Side-chain changes in a minibinder against a CASTOR ACT domain protein

An exposed beta strand poses a chemical problem in two parts. Its backbone offers hydrogen bonds to almost any strand that lines up beside it, so a binder must also fit the surrounding mixture of polar and greasy side chains. Here that strand belonged to a bacterial CASTOR ACT domain-containing protein, and its partner was a minibinder of 74 residues. All structures and binding effects described here were computed, and none was measured.

Target sequence: MKLHLMGHPQDLAIVRLDPDTTPDWDFRVGPFATITWTDTETSVVTLAAAVPPGLRTEGPFRAVEVAGPLEFGMYGVMAQILGPLVDARISVLAMSTFDTDWILVQSHELEAAAQAWRRGGLIYTATTLFGSTA

Starting binder sequence: NPDSIYSGTVDLTEIKDPNLSKTAEYISQGDLAYFFFELDGLKVMLEMQALDPDDDELKRQVIRDAVAMYRRNQ

Predicted complex (target, then binder):
């Protein structure tokens, strides 16, 4: 079965906090959120609209989810996803979870990323919702 | 012919969502394809690259994945 990438419509941000800091806002919102710490920083990915003013942030990014769960024994999944983007010179943040992989691209690069994935033989879907009337 | 339009219906009843329409329309022209269906009283359009028009399992899987994503965001 071909890999299926699904674009999420929300803008995300990555926030840098001092080491050993716990976010003092509800960052577990949106389609995807992380907290990672190292000896030198606490790093948070979350919904851009939820980030308090005044924090060091980068973004906006759009999240792309690999439809999962991915089977054990699959390999080269991330390479298949990232290869077309290298040719298109699109930078990403790539993260794996227990069930699947997530790719963050700068929001202004998502259209180009989608075209690169489609040319690379991956399935990429974008969803539009309409009301029940005009 | 790049102007040719392929169209058909996809049976969605196996997805077993009470607020999902029983079918979707599939329409493709050139290298793009679209699905149209209803979910929770909303009209949904999915845009993607054109598929093999006879691969109904892939068509259903694409819609199943999109419905699952929509339900997670409710």
């Amino acid at each position: 079965m071909k890999l299926h990438l699904m674009g999420h419509p929300q803008d995300l941000a990555i926030v840098r906090l001092d080491p050993d800091t716990t976010p003092d806002w509800d960052f577990r919102v949106g389609p995807f959120a992380t907290i990672t710490w190292t000896d030198t920083e606490t790093s948070v990915v979350t919904l851009a609209a939820a980030v308090p003013p005044g924090l060091r942030t980068e973004g906006p990014f759009r999240a792309v989810e690999v439809a999962g769960p991915l089977e054990f024994g699959m390999y080269g999944v991330m390479a298949q996803i990232l290869g077309p983007l290298v040719d298109a010179r699109i930078s990403v943040l790539a993260m794996s979870t227990f069930d699947t992989d997530w790719i963050l691209v700068q929001s202004h690069e998502l259209e180009a990323a989608a075209q690169a994935w489609r040319r690379g033989g991956l399935i990429y879907t974008a969803t539009t919702l309409f009301g029940s009337t005009a | 012919n790049p102007d040719s339009i392929y169209s058909g219906t996809v049976d969605l009843t196996e997805i077993k969502d009470p607020n999902l329409s029983k079918t979707a329309e599939y329409i493709s022209q050139g290298d793009l394809a679209y699905f149209f269906f209803e979910l929770d009283g909303l009209k949904v359009m999915l845009e993607m690259q054109a598929l093999d028009p006879d691969d109904d399992e892939l068509k259903r899987q694409v819609i199943r994945d999109a419905v699952a994503m929509y339900r997670r965001n409710q």

In the starting model, the binder's fourth strand paired with the target through backbone hydrogen bonds from binder K43, M45 and E47 to target F130, T128 and A126. A binder helix lay across target H4, M6 and H8. Each mutant was made from the running best, initially this design, and compared with it.

A66E probably improved binding, according to the prediction. The alanine, on the binder's helix, had only grazed target M6. Glutamate reached farther, resting against target H4 and M6 and forming hydrogen bonds with target T125 and T127, while binder V62 gained contact with target I123. Threonine hydroxyls are good donors for a carboxylate, which plausibly explained the gain. A66E was carried forward.

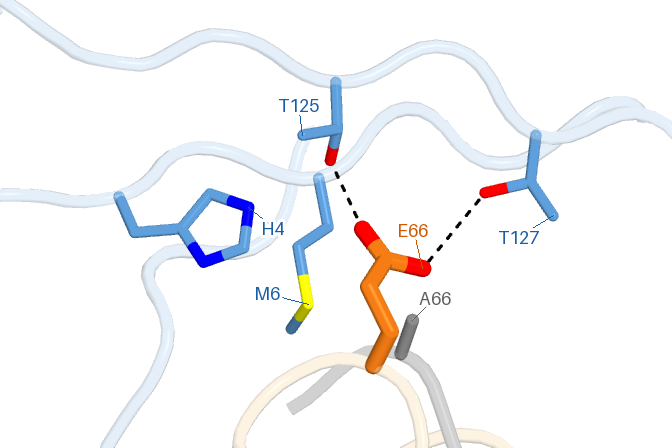
A66E with target H4, M6, T125 and T127, showing the old side chain in gray, the new one in orange and target residues in blue. Only one of the repeated predictions is pictured each time, with dashes for its possible hydrogen bonds; the text goes by what most predictions agree on, which may be fewer bonds.

The M45S mutant was built from the new running best and was predicted to bind about equally well. Serine kept the strand's backbone bond to target T128 and the contact with target F130, giving up only methionine's packing against T128. That packing seemed to count for little. Methionine stayed.

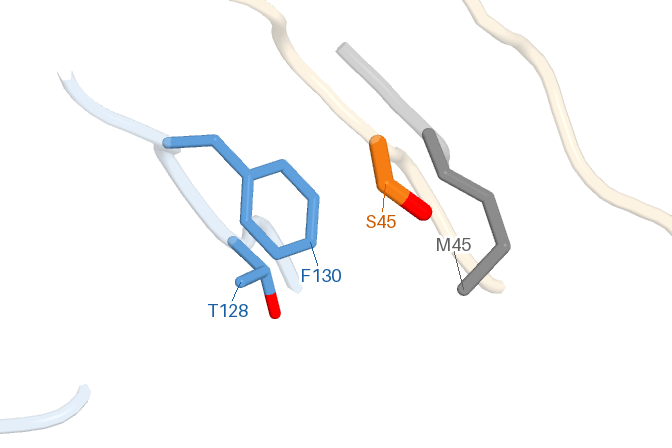
M45S beside target T128 and F130.

For G41H, the predicted effect on binding was a large decrease. The glycine sat in a binder loop, just brushing target S132 and T133, and the mutant could not be placed reliably on the target. Glycine can adopt backbone angles that strain other residues, so the loop may have needed that freedom.

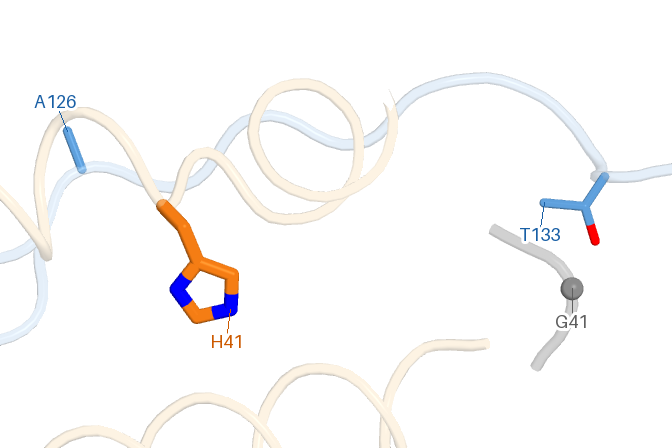
G41H laid onto the earlier design's pose, with target A126 and T133.

G41Q yielded a binder expected to grip the target far less firmly than the running best. Again no dependable bound arrangement emerged. A flexible amide had fared as poorly as a ring, suggesting that the trouble lay in adding a side chain to this loop, since glycine's faint contacts explained little. G41 was retained.

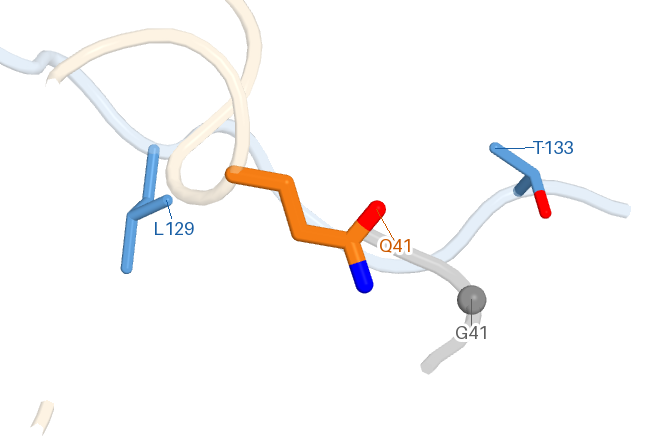
G41Q superimposed on the earlier design's pose, with target L129 and T133.

With M48R included, the binder was predicted to fall far short of the running best. Methionine, near the end of the pairing strand, had leaned on target T125, whereas the arginine mutant had no trustworthy placement. A long, positive side chain may have been hard to accommodate near target I123 and the likewise positive R118.

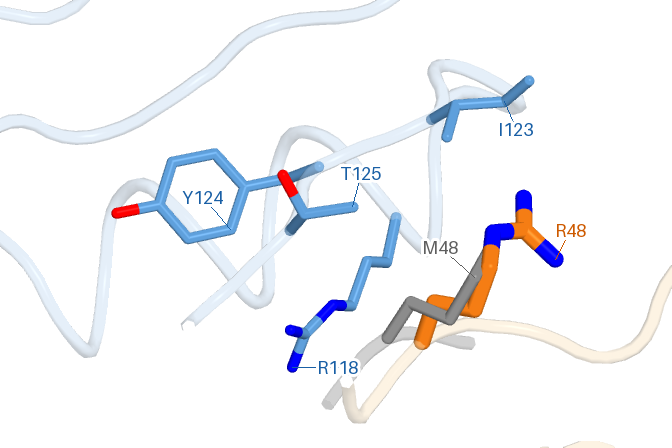
M48R among target R118, I123, Y124 and T125.

E47K probably impaired binding, judging by the model. Both residues made the same strand-pairing bond to target A126, so the contacts did not explain the loss. Reversing the charge in the neighborhood of target R118 was one possible cause. Glutamate was kept.

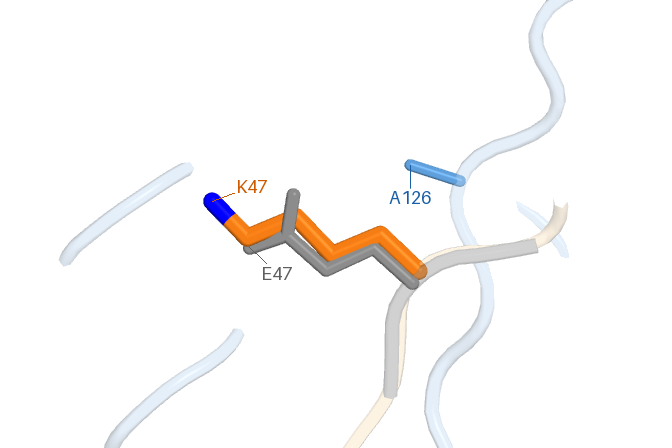
E47K next to target A126.

The L46R mutant came out as a much weaker predicted binder than the running best. Leucine had rested against target T127 from the middle of the pairing strand, and with arginine the complex became uncertain. Burying a charge is costly without a partner to replace the water it sheds, and this position may have offered none.

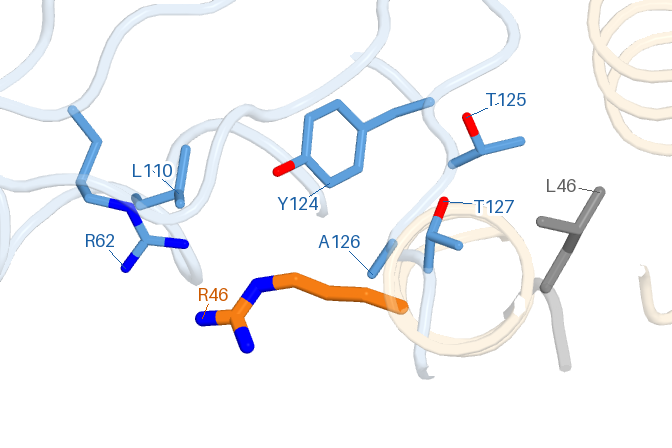
L46R laid onto the earlier design's pose, with target residues including Y124, T125, A126 and T127.

For V62Q, computed binding dropped steeply. The helix valine had fitted against target H4 and I123, but the glutamine mutant gave no reliable pose to inspect. A compact hydrocarbon presumably suited the ring and the aliphatic chain better than a longer amide that needed hydrogen-bond partners.

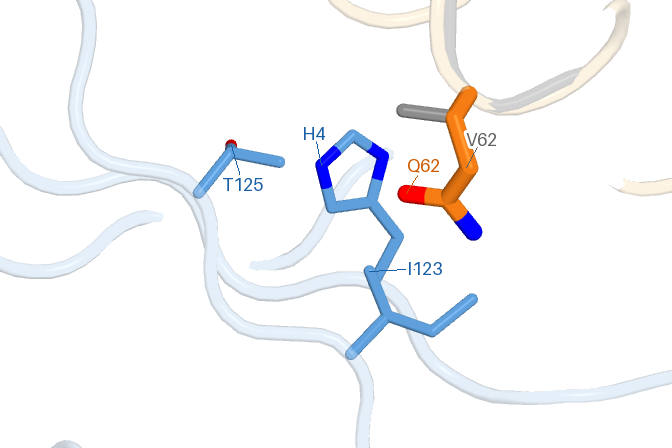
V62Q superimposed on the earlier design's pose, with target H4, I123 and T125.

D65W produced a binder modelled to hold the target less firmly. Aspartate, on the helix, had hydrogen-bonded to target H4 and touched both H4 and A67. Tryptophan lay along the target loop at A67, G68 and P69 instead. Binder Q61 gained contact with target M1, and binder E66 a hydrogen bond to target H4, but these apparently did not repay the loss of aspartate's interactions. The running best still carried A66E alone.

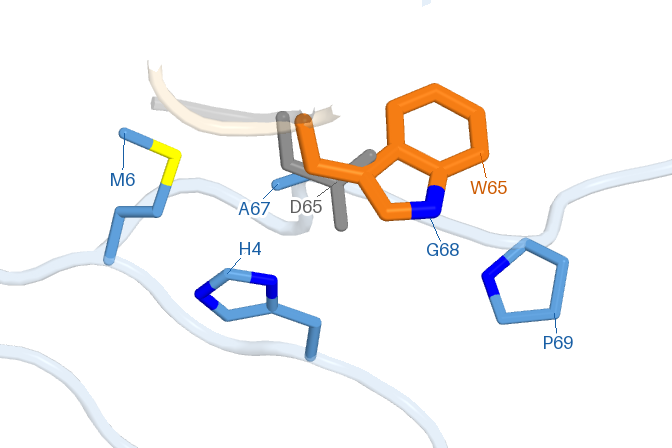
D65W with target H4, M6, A67, G68 and P69.

With M48T in place, the binder was expected to outbind the running best. Threonine preserved the packing against target T125 and added a hydrogen bond to the backbone of target Y124. It is also short and branched at its beta carbon, a shape that favors strands, so both the bond and the shape may have helped. The running best became A66E/M48T.

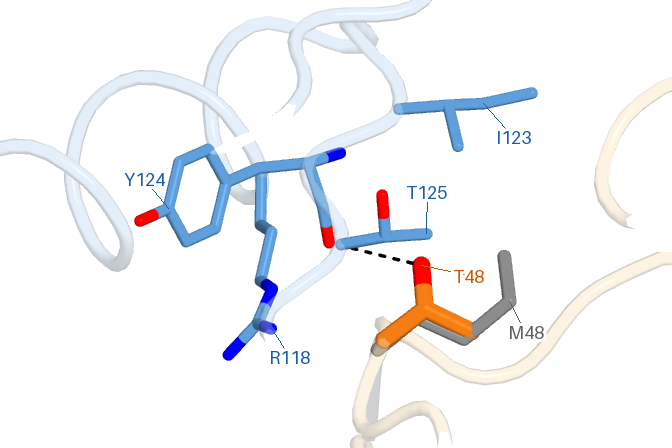
M48T among target R118, I123, Y124 and T125.

K43Y probably made no difference to modelled binding. Tyrosine kept this strand position's backbone bond and packing with target F130 and also reached target T133. Touching that residue, near the end of the target chain, seemed to bring no net benefit, and lysine remained.

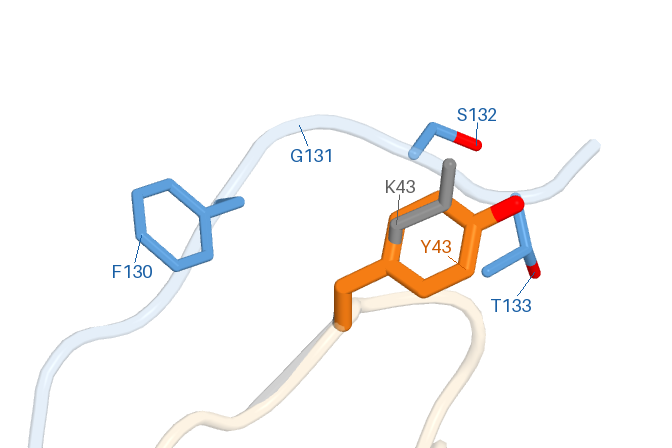
K43Y beside target F130, G131, S132 and T133.

The Q49N mutant was neither stronger nor weaker in predicted binding. At the end of the strand, the shorter amide still met target R118 and I123 and bonded to the backbone of target L122 and Y124. Contacts shifted elsewhere: for example, binder T48 gained a hydrogen bond to target T125 while binder E66 lost one. Such exchanges may have cancelled out, and glutamine stayed.

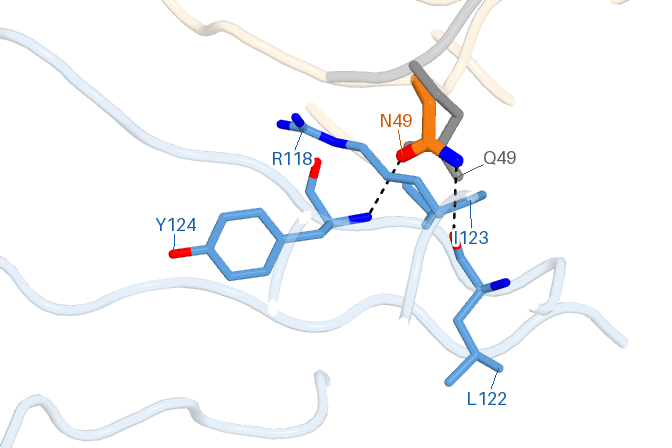
Q49N with target R118, L122, I123 and Y124.

For D65L, the calculation showed a large decrease in binding. Leucine touched target H4 and G68 but could not supply aspartate's hydrogen bond. Along the binder helix, M69 gained target A67, but L58 lost target I123 and V62 lost target H4 and I123. Taken with D65W, this suggested that aspartate's polar link to the histidine was worth more than added hydrophobic surface.

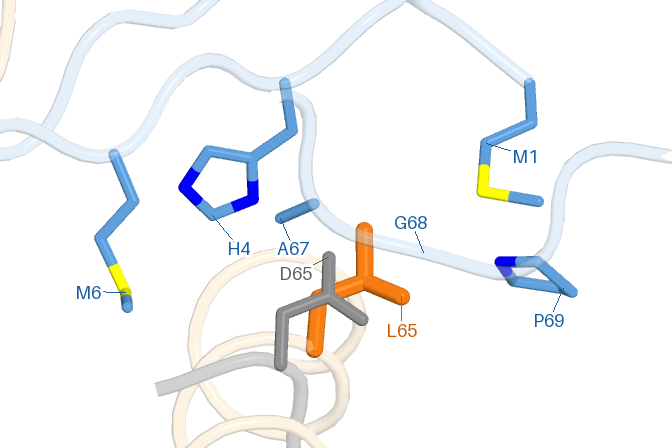
D65L with target residues including H4, A67 and G68.

L51K gave a binder with a far looser predicted grip. Leucine had reached from a binder loop to target I123, whereas lysine found no lasting contact with the target. The likely cost was the loss of nonpolar cover for that isoleucine, because lysine's charged tip prefers water. The change was dropped.

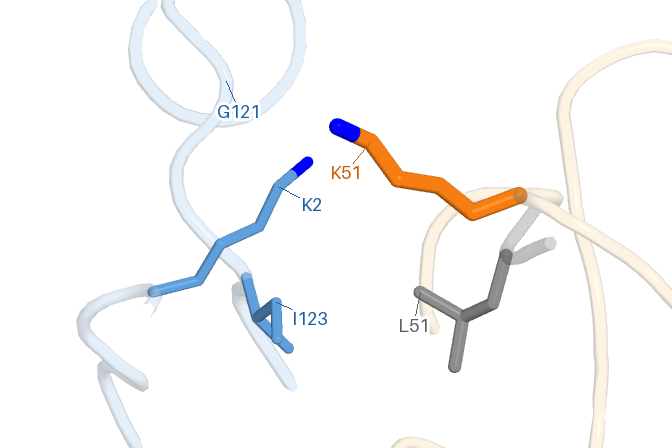
L51K near target K2, G121 and I123.

Carrying T48Y, the binder was expected to underperform the running best. Tyrosine lay against target I123, abandoning threonine's contacts with target Y124 and T125. Its binder neighbors lost hydrogen bonds too, E47 to target R118 and Q49 to target L122 and Y124. A new salt bridge from binder D31 to target R118 did not make up the difference. As with arginine, bulk seemed unwelcome here.

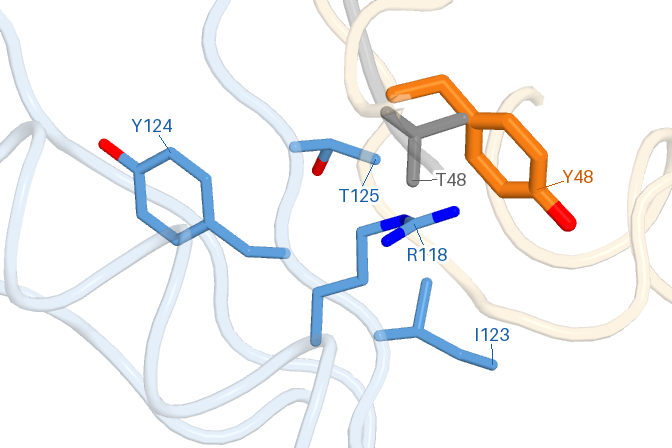
T48Y among target R118, I123, Y124 and T125.

E47Y probably impaired binding, and by a wide computed margin. Pairing with target A126 survived, but the backbone hydrogen bond that E47 made to target R118 in the running best disappeared. Lysine and tyrosine both removed a negative charge near that arginine, which could account for both losses.

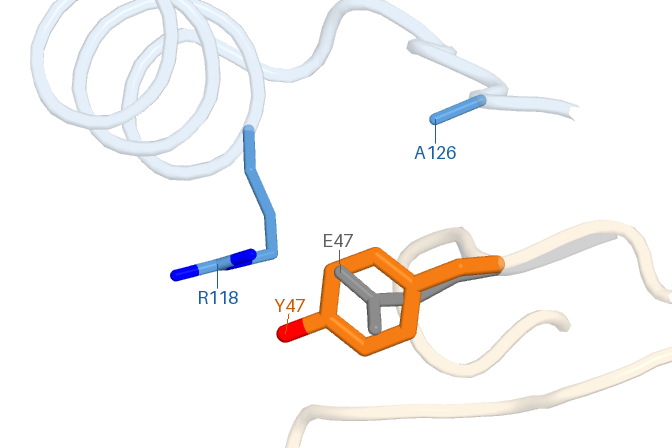
E47Y next to target R118 and A126.

The L42D mutant was about level with the running best in predicted affinity. Leucine, at the start of the strand, had only skimmed target L129 through S132. Aspartate made a hydrogen bond to target S132, and binder F36 gained contact with target F130. A bond at the rim competes with water, which may be why it added nothing. Leucine was kept.

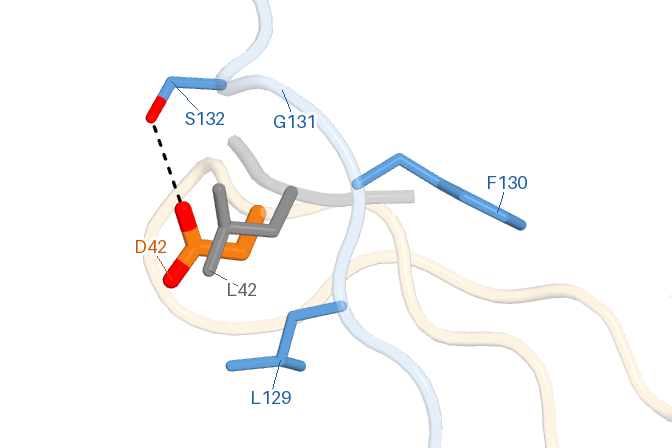
L42D beside target L129, F130, G131 and S132.

For L46I, the predicted effect was an increase in binding. Isoleucine retained the contact with target T127 and extended it to target T125, while binder Y70 settled against target L129. Unlike arginine, it kept the position nonpolar, and its beta branch plausibly suited both the strand and the space beside the threonines. L46I joined the running best.

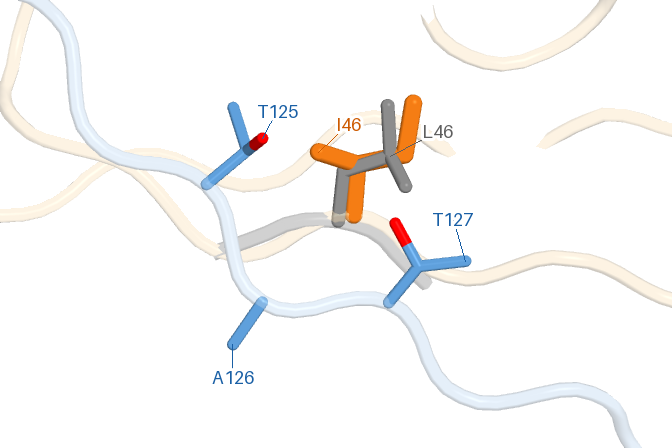
L46I with target T125, A126 and T127.

With K43F included, the binder was predicted to track the running best closely. Phenylalanine reproduced lysine's backbone bond and packing with target F130. Since tyrosine had also been neutral, this position appeared to work mainly through its backbone. The change was not adopted.

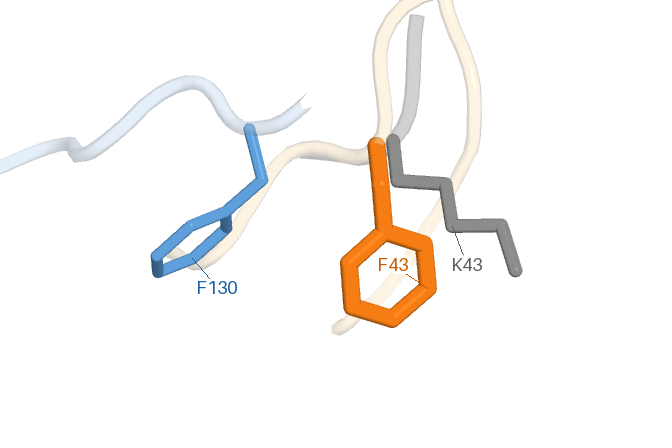
K43F beside target F130.

The best design overall was L46I/M48T/A66E, which had a confidently modelled interface and ranked far above the start in predicted binding.

Final binder sequence: NPDSIYSGTVDLTEIKDPNLSKTAEYISQGDLAYFFFELDGLKVMIETQALDPDDDELKRQVIRDEVAMYRRNQ

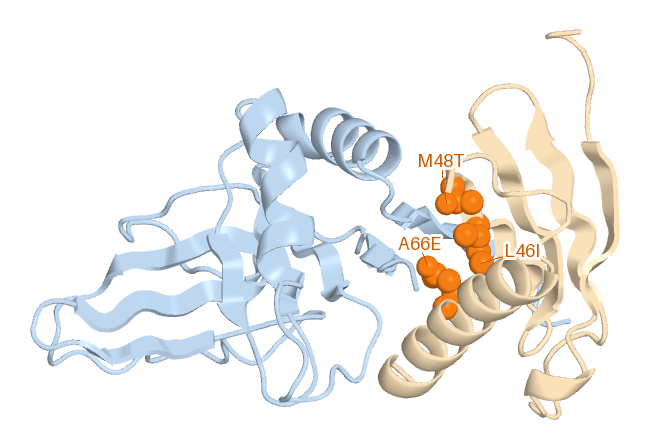
The whole final complex, with the target in pale blue, the binder in pale orange and the side chains of L46I/M48T/A66E as orange spheres.

For this target, the predictions favored a binder strand paired through positions 43, 45 and 47 with target F130, T128 and A126. On that strand they preferred compact, branched side chains facing the target threonines: nonpolar isoleucine at 46, and threonine at 48 with its bond to the target backbone. They also favored glutamate at 47 and accepted either amide at 49. Binder positions 42, 43 and 45 tolerated the changes tried without benefiting from them.

On the binder helix, the predictions favored a small hydrophobic residue at 62, aspartate at 65 to bond with target H4, and glutamate at 66 to reach target T125 and T127. Packing by binder V44, L58, M69 and Y70 and a salt bridge from binder R72 to target E65 rounded out the interface, though these positions were never varied. The changes to avoid in the binder were replacing glycine 41, putting charged or polar side chains at the hydrophobic positions 46, 51 and 62, crowding position 48, and giving up the acids at 47 and 65.